The target is a stress-response A/B barrel domain-containing protein from Verrucomicrobiota.

Target sequence: MVHHVVLFKLKPEVTPARIEEMMMNTRMQLLKIPEVLSIKCGKRIDPELPWPFFIAIDFESMDKFEIFREDPIQVKFMEEVIKPNTADSLSLDFEMDPGKDVRFS

Starting nanobody, numbered sequentially along the chain: QVQLVESGGGLVRPGGSLRLSCAASGSNFSRLAMGWYRQAPGKQRELVARIYSSGFIFYADSVKGRFTISRDNAKNAVYLQMNSLKPEDTAVYYCNARDQNFFFEQYWGQGTQVTVSS

Computed backbone of the complex, before any changes:
Amino acid sequence: MVHHVVLFKLKPEVTPARIEEMMMNTRMQLLKIPEVLSIKCGKRIDPELPWPFFIAIDFESMDKFEIFREDPIQVKFMEEVIKPNTADSLSLDFEMDPGKDVRFS
Amino acid sequence: QVQLVESGGGLVRPGGSLRLSCAASGSNFSRLAMGWYRQAPGKQRELVARIYSSGFIFYADSVKGRFTISRDNAKNAVYLQMNSLKPEDTAVYYCNARDQNFFFEQYWGQGTQVTVSS
Repeated sequence: MVHHVVLFKLKPEVTPARIEEMMMNTRMQLLKIPEVLSIKCGKRIDPELPWPFFIAIDFESMDKFEIFREDPIQVKFMEEVIKPNTADSLSLDFEMDPGKDVRFS
Repeated sequence: QVQLVESGGGLVRPGGSLRLSCAASGSNFSRLAMGWYRQAPGKQRELVARIYSSGFIFYADSVKGRFTISRDNAKNAVYLQMNSLKPEDTAVYYCNARDQNFFFEQYWGQGTQVTVSS
């Protein structure tokens, strides 16, 4: 299982309200893509720290991630939602073994 | 800005081999995910192979076992070794670069023609 995380630096004009719109659009649009197993996004609790917005998506494999990247919905989402609001990004891909994750009590 | 220049295309008989090369300039090559796309007449352009700076490689099912993508970061180059070529591999092959940190930054070469026929 692959965990894909993108951290975003946003353009100066992006407000907290715009970030909320980006979060809604992320969930509404990207969940339509069959290869997406789960999606999370959020805004930084401390707005004075760098990286105010993130998207995290799970895929079965890197092959499924590559198929996701070519999906027209993803391409359009990145052009219309992410690119107009983003100054910089950091994309990180991690291998996960969710069957070994431990529940906390 | 990244500029990409392909070379190595040509005419080859079925079962033959070709090696495509793509020289990249004007950017930090080590941040680029490098790839090859192809477009046959009347068809949509399709991803053939991609290689990440990590060494992860994707191949389309139609070329697995026959094509090998590689990169040389010292020379800012990516290569596609195409073996066991078939007439259905006939297409214009395009080098593509995507910034691994910025989803929308991608660049295309001019394309190089590969023709597989007797």

All structures here are predicted, and every verdict on binding is computed from them rather than measured.

## Mutant 1

Problem: In the starting binder, our first baseline, Arg50 in CDR2 forms salt bridges with target Glu66 and Glu70, and Phe102 in CDR3 rests against target Asp88. Would R50Q/F102P be a step backward?

Solution: Yes, predicted binding worsens. The mutant has no reliable placement on the target. Glutamine lacks arginine's charge and proline constrains the loop, so either could be responsible.

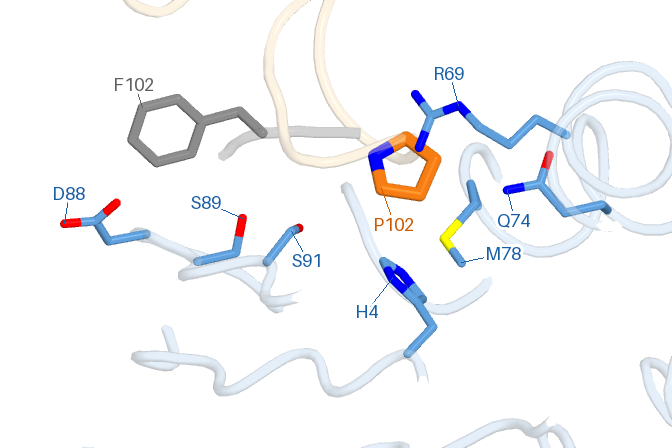
F102P laid onto the baseline's pose near target Asp88 and Ser89, with the old side chain gray, the new one orange and target residues blue. Throughout, dashed lines are the polar contacts of just the one model drawn; only those that persist from model to model count as bonds in the text.

## Mutant 2

Problem: Binder Tyr52 in CDR2 touches target Met62 and hydrogen-bonds to Glu66, while Asn101 in CDR3 makes a backbone hydrogen bond with target Ser89. Is predicted binding impaired by Y52R/N101L?

Solution: Not at all; it is greatly enhanced, and this becomes the baseline. Arg52 keeps the Met62 contact and forms a salt bridge with target Asp93. Leu101 lies against target Leu90 and bonds backbone to backbone with Ser91. Both charge pairing and a closer fit along this strand may help, but their shares cannot be separated.

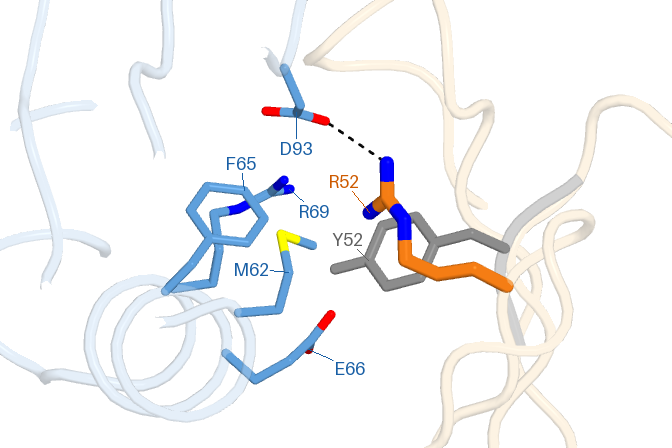
Y52R with target Met62, Glu66 and Asp93.

## Mutant 3

Problem: Binder Arg50 pairs with target Glu66. Arg98 in CDR3 pairs with target Glu70 but also lies against the like-charged Arg69. What happens to predicted binding if we go with R50H/R98L?

Solution: It gets much weaker, and no dependable complex emerges. Removing both arginines from an acidic helix probably costs more than any relief from repulsion by Arg69.

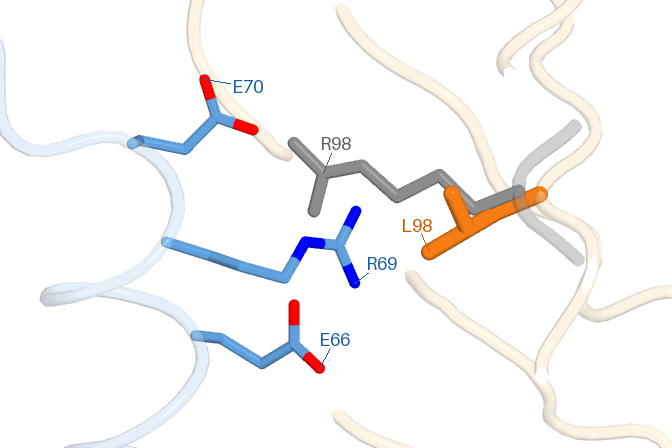
R98L with target Glu66, Arg69 and Glu70.

## Mutant 4

Problem: Binder Phe102 now only grazes target Asp88, Ser89 and Leu90. What is the predicted effect of F102I on binding?

Solution: Negative. Ile102 merely brushes Ser89, and although binder Arg52 gains a salt bridge with target Glu66, the baseline stays. Isoleucine seems to offer little to this largely polar spot, though such faint contacts do not fully explain the loss.

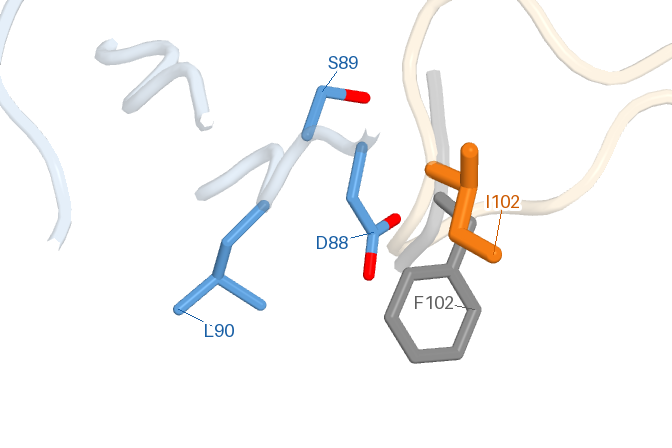
F102I with target Asp88, Ser89 and Leu90.

## Mutant 5

Problem: In CDR3, Phe103 contacts target His4, Val6, Arg69, Met78 and Ser91, with a backbone hydrogen bond to Ser89. Its neighbor Phe104 contacts target Phe8, Met78, Ile82, Lys83 and Ser89. Would F103V/F104L set the binder back?

Solution: Yes, predicted binding worsens sharply. Val103 retains only the backbone bond, and Leu104 touches only target Thr86. The smaller side chains probably leave the largely hydrophobic space between the target's sheet and helix underfilled.

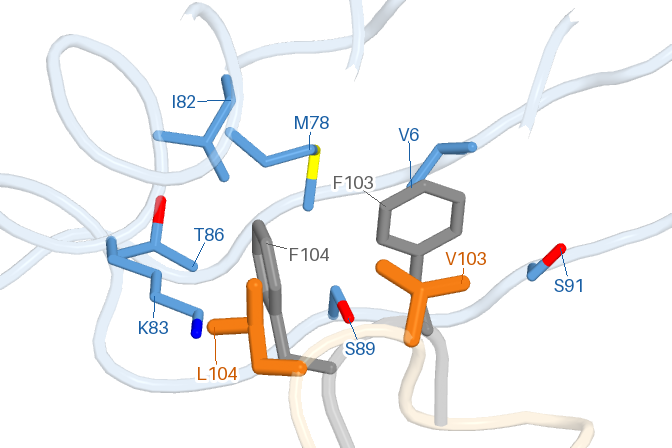
F103V/F104L with target Val6, Met78, Ile82, Lys83 and Thr86.

## Mutant 6

Problem: Binder Ser30 and Leu32, in CDR1, make no lasting contact with the target. Is binding expected to suffer with S30R/L32F?

Solution: No, it is predicted to improve, and both mutations join the baseline. Neither new residue makes lasting contact either. Elsewhere, binder Phe103 gains a backbone hydrogen bond with target Arg69, while binder Arg98 loses its bridge to Glu70. An indirect effect on loop shape is possible, but the contacts do not explain the gain.

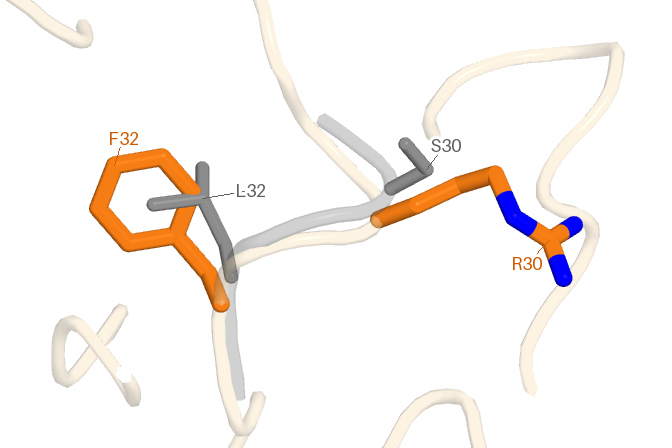
S30R/L32F, with no target residue near enough to be drawn.

## Mutant 7

Problem: Binder Arg52 touches target Met62 and pairs with Asp93. Phe56, also in CDR2, covers target Met62 and Asp63. What happens to predicted binding with R52Y/F56I?

Solution: It falls steeply, and the mutant finds no convincing position. Tyrosine cannot form the salt bridge, and isoleucine offers the helix less surface. The starting binder docks with Tyr52, so that reversion alone may not account for the uncertain placement.

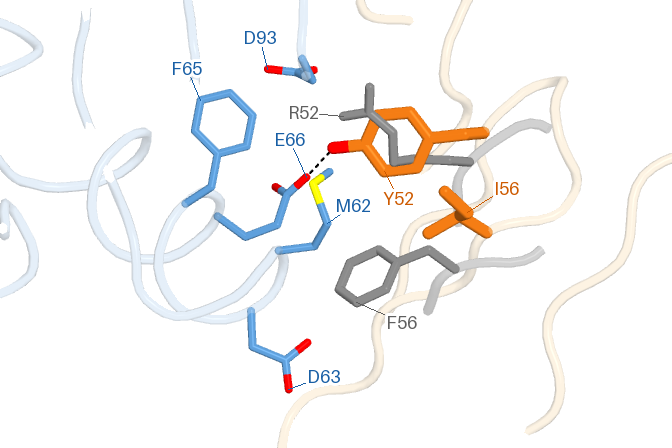
R52Y/F56I with target Met62, Asp63 and Asp93.

## Mutant 8

Problem: Binder Arg52 reaches target Met62 and Asp93, and Phe58 in CDR2 lies across target Asp63, Glu66 and Ile67. What is the expected effect of R52K/F58M on binding?

Solution: Negative, and strongly so. The predicted placement is again unreliable. Lysine keeps the charge but has less reach and fewer hydrogen-bond donors, while methionine replaces a flat ring with a flexible chain. Either difference could matter.

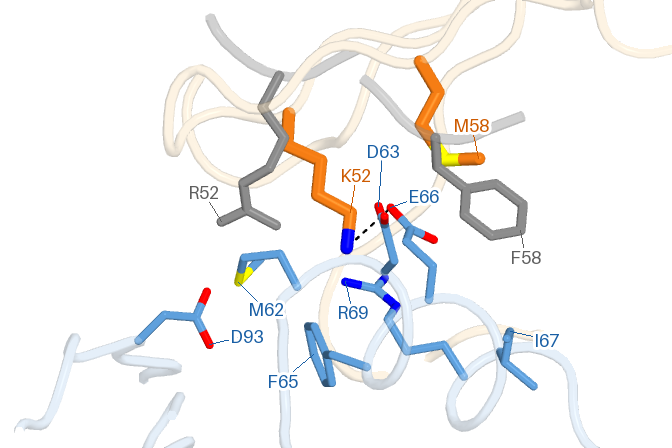
R52K/F58M with target Met62, Asp63, Glu66, Ile67 and Asp93.

## Mutant 9

Problem: Binder Arg50 forms a salt bridge with target Glu66, and Phe102 skims target Asp88 and Ser89. Would R50N/F102L be a step backward?

Solution: Yes, a large one in the predictions. Asn50 hydrogen-bonds to Glu66, Leu102 stays at the margin, and binder Phe103 loses its backbone bond with target Arg69. A neutral hydrogen bond may be a poor substitute for the charge pair, though Leu102 could share the blame.

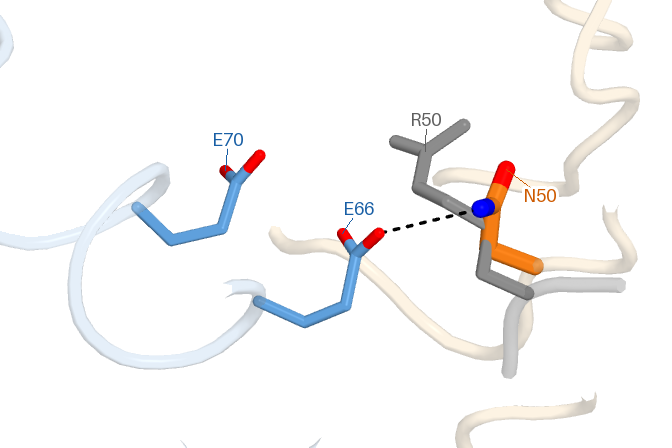
R50N with target Glu66 and Glu70.

## Mutant 10

Problem: Binder Phe58 covers target Asp63, Glu66 and Ile67, whereas Gln100 in CDR3 just brushes target Ser91. Does F58T/Q100H impair predicted binding?

Solution: Yes, severely, leaving no trustworthy docked structure. The lost ring is the likelier cause, since threonine is too small to cover the same stretch of helix, but His100 cannot be excluded.

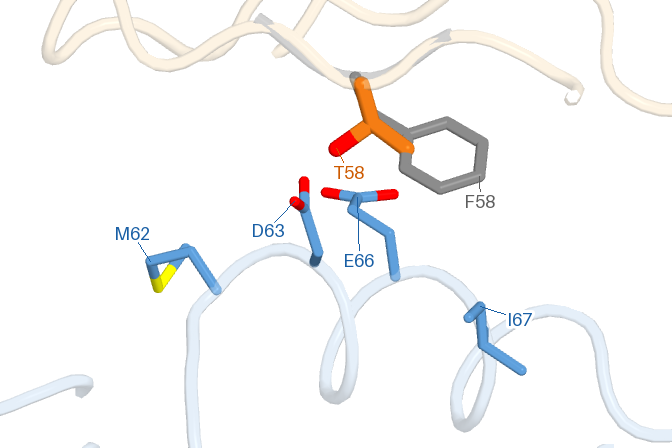
F58T laid onto the baseline's pose beside target Asp63, Glu66 and Ile67.

## Mutant 11

Problem: Binder Phe102 sits in glancing contact with target Asp88 and Ser89. What happens to predicted binding if we choose F102K?

Solution: It improves greatly, giving a new baseline. Lys102 forms a salt bridge with Asp88, and binder Phe104 gains contact with target Thr86. This lone mutation suggests that the site rewards a complementary charge, which phenylalanine, proline, isoleucine and leucine cannot supply.

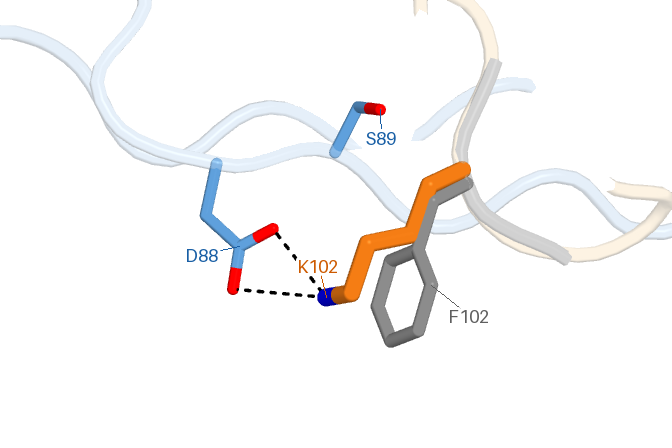
F102K with target Asp88 and Ser89.

## Mutant 12

Problem: Binder Phe56 lies over target Met62, Asp63 and Glu66. Phe104 nestles among target Phe8, Met78, Ile82, Lys83 and Thr86. What verdict describes the predicted effect of F56E/F104I on binding?

Solution: Negative, by a wide margin. Glu56 keeps only Met62 and brings a negative charge to an already acidic helix. Ile104 no longer reaches Phe8 or Met78. Repulsion and poorer filling of the pocket may both contribute.

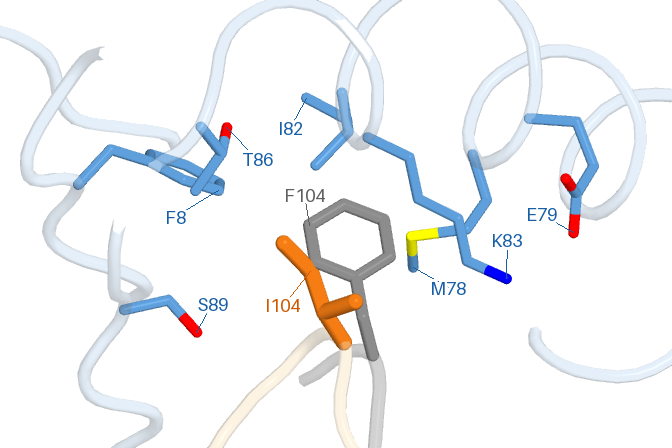
F104I with target Phe8, Met78, Ile82, Lys83 and Thr86.

## Mutant 13

Problem: Binder Phe58 spans target Asp63, Glu66 and Ile67, and Phe104 occupies the pocket running from target Phe8 to Thr86. Would F58L/F104Y move the binder backward?

Solution: Yes, predicted binding is far worse. Leu58 only skims Asp63 and Glu66. Tyr104 hydrogen-bonds to Thr86 but loses Phe8, and binder Arg50 switches from target Glu66 to Glu70. Leucine may cover the helix poorly, and tyrosine's hydroxyl may displace the ring, but neither is tested alone.

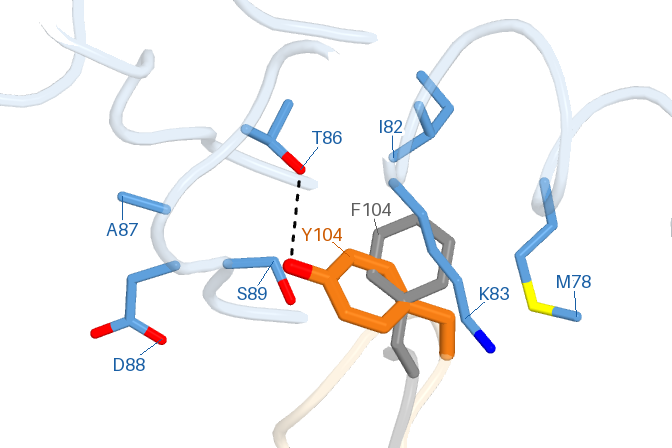
F104Y with target Met78, Ile82, Lys83 and Thr86.

## Mutant 14

Problem: Binder Phe56 rests against target Met62, Asp63 and Glu66, while Phe104 meets target Phe8, Met78, Ile82, Lys83 and Thr86. Is predicted binding impaired by F56Y/F104L?

Solution: Yes, greatly. Tyr56 adds hydrogen bonds to Asp63 and the helix backbone, and Leu104 keeps the pocket contacts except Phe8. The contacts do not readily explain so large a drop. Leucine's shorter reach may matter, and new hydrogen bonds can be offset by the cost of shedding water.

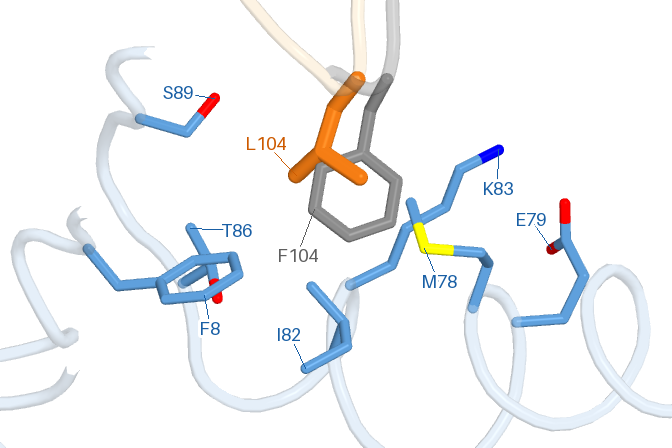
F104L with target Phe8, Met78, Ile82, Lys83 and Thr86.

## Mutant 15

Problem: Binder Arg50 both leans against target Glu66 and forms a salt bridge with it. Where does R50V leave predicted binding?

Solution: It gets weaker. Val50 still touches Glu66 but cannot pair with its charge. With nothing else mutated, the salt bridge is the likely loss, consistent with the poorer mutants carrying glutamine, histidine or asparagine here.

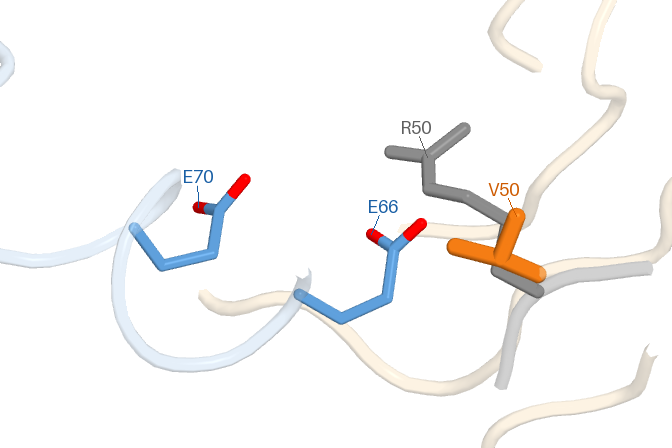
R50V with target Glu66 and Glu70.

## Mutant 16

Problem: The ring of binder Phe104 contacts target Phe8, Met78, Ile82, Lys83 and Thr86. What is the computed effect of F104N on binding?

Solution: Negative, and heavily so. Asn104 keeps only Met78, and binder Leu101 slips away from target Leu90. A small polar side chain appears ill suited to this greasy pocket. Mutants with leucine, isoleucine or tyrosine here also lose the Phe8 contact and fare poorly, although each carries a second mutation.

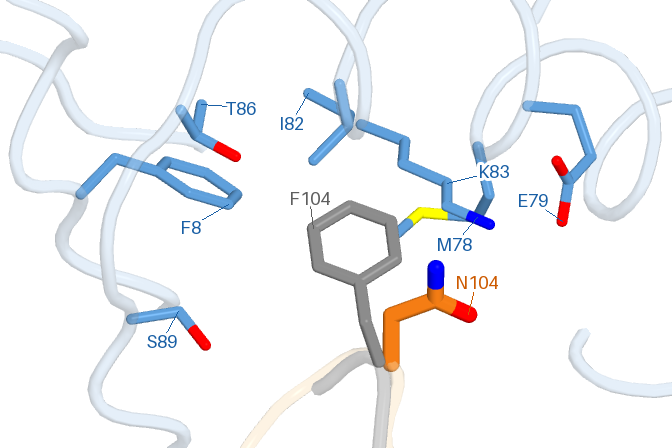
F104N with target Phe8, Met78, Ile82, Lys83 and Thr86.

## Mutant 17

Problem: Binder Ile57 in CDR2 grazes target Asp63. Phe103 contacts target Val6, Arg69 and Met78, with backbone hydrogen bonds to Arg69 and Ser89. Would I57R/F103A be a step backward?

Solution: Yes, binding is expected to worsen. Arg57 still only grazes Asp63, and Ala103 keeps just the Ser89 bond. Several binder arginines also rearrange their salt bridges. The missing ring is the likelier cause, though the mutations are not separated.

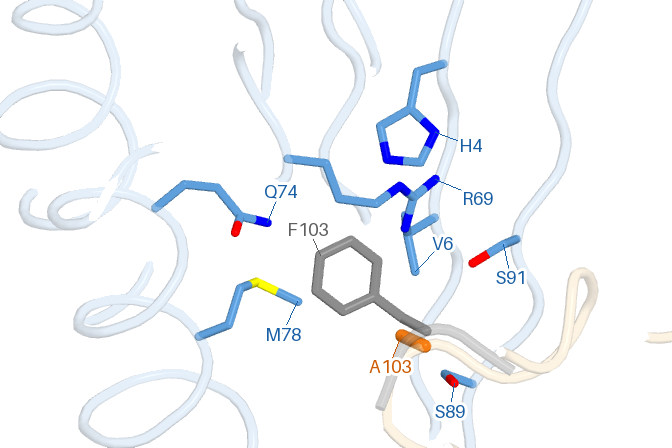
F103A with target Val6, Arg69, Met78 and Ser89.

## Mutant 18

Problem: Binder Arg98 now pairs with target Glu66 while lying beside Arg69, and Phe103 sits among target Val6, Arg69 and Met78. Does R98Y/F103V impair predicted binding?

Solution: Yes, substantially. Tyr98 touches Arg69 but gives up the salt bridge. Val103 retains Val6, Met78 and the Ser89 bond but loses Arg69, and binder Phe104 loses target Phe8. Since the mutant with the even smaller Ala103 suffers less, side-chain size at 103 is probably not the whole story, and the lost charge at 98 may contribute.

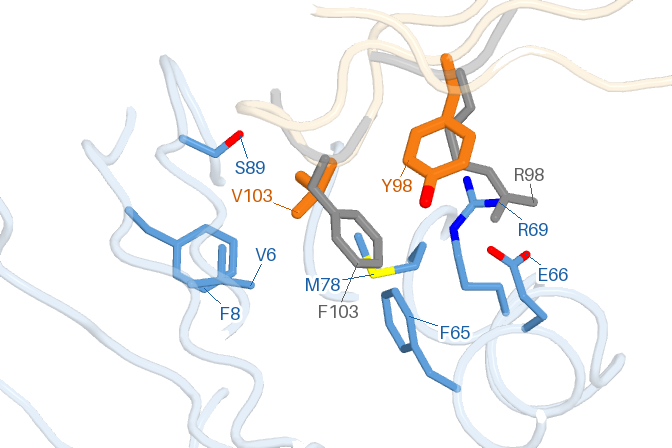
R98Y/F103V with target Val6, Glu66, Arg69 and Met78.

## What the target favors

The best design is mutant 11, carrying S30R/L32F/Y52R/N101L/F102K. Its interface is modelled with confidence, and it is predicted to bind far better than the starting nanobody.

Final sequence: QVQLVESGGGLVRPGGSLRLSCAASGSNFRRFAMGWYRQAPGKQRELVARIRSSGFIFYADSVKGRFTISRDNAKNAVYLQMNSLKPEDTAVYYCNARDQLKFFEQYWGQGTQVTVSS

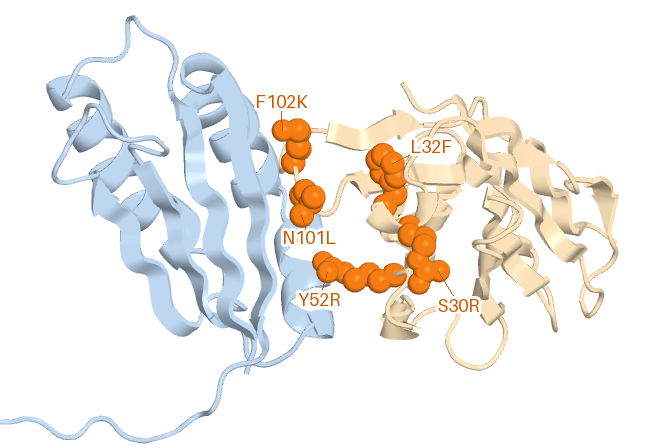
The whole final complex, with the target pale blue, the binder pale orange and side chains that differ from the start as orange spheres.

The predictions favor positive charges facing the target's acidic residues: binder Arg50 and Arg98 at Glu66, Arg52 at Asp93, and Lys102 at Asp88. Positions 50 and 102 have the most direct support, from single mutations.

They also favor flat, nonpolar rings. Binder Phe56 and Phe58 cover the target helix from Met62 to Ile67, while Phe103 and Phe104 fill the space lined by target Val6, Phe8, Met78 and Ile82. Of these, only Phe104 is tested alone.

Binder Leu101 adds hydrophobic contact and backbone pairing along the target strand at Leu90 and Ser91. Framework Tyr37 and Leu47, never mutated, meet target Glu70. Arg30 and Phe32 in CDR1 are worth keeping as a pair, although their benefit is unexplained.

The predictions argue against removing the interface's positive charges, placing an acidic side chain at binder position 56, returning to a hydrophobic one at 102, or trading the interface phenylalanines for smaller or more polar residues.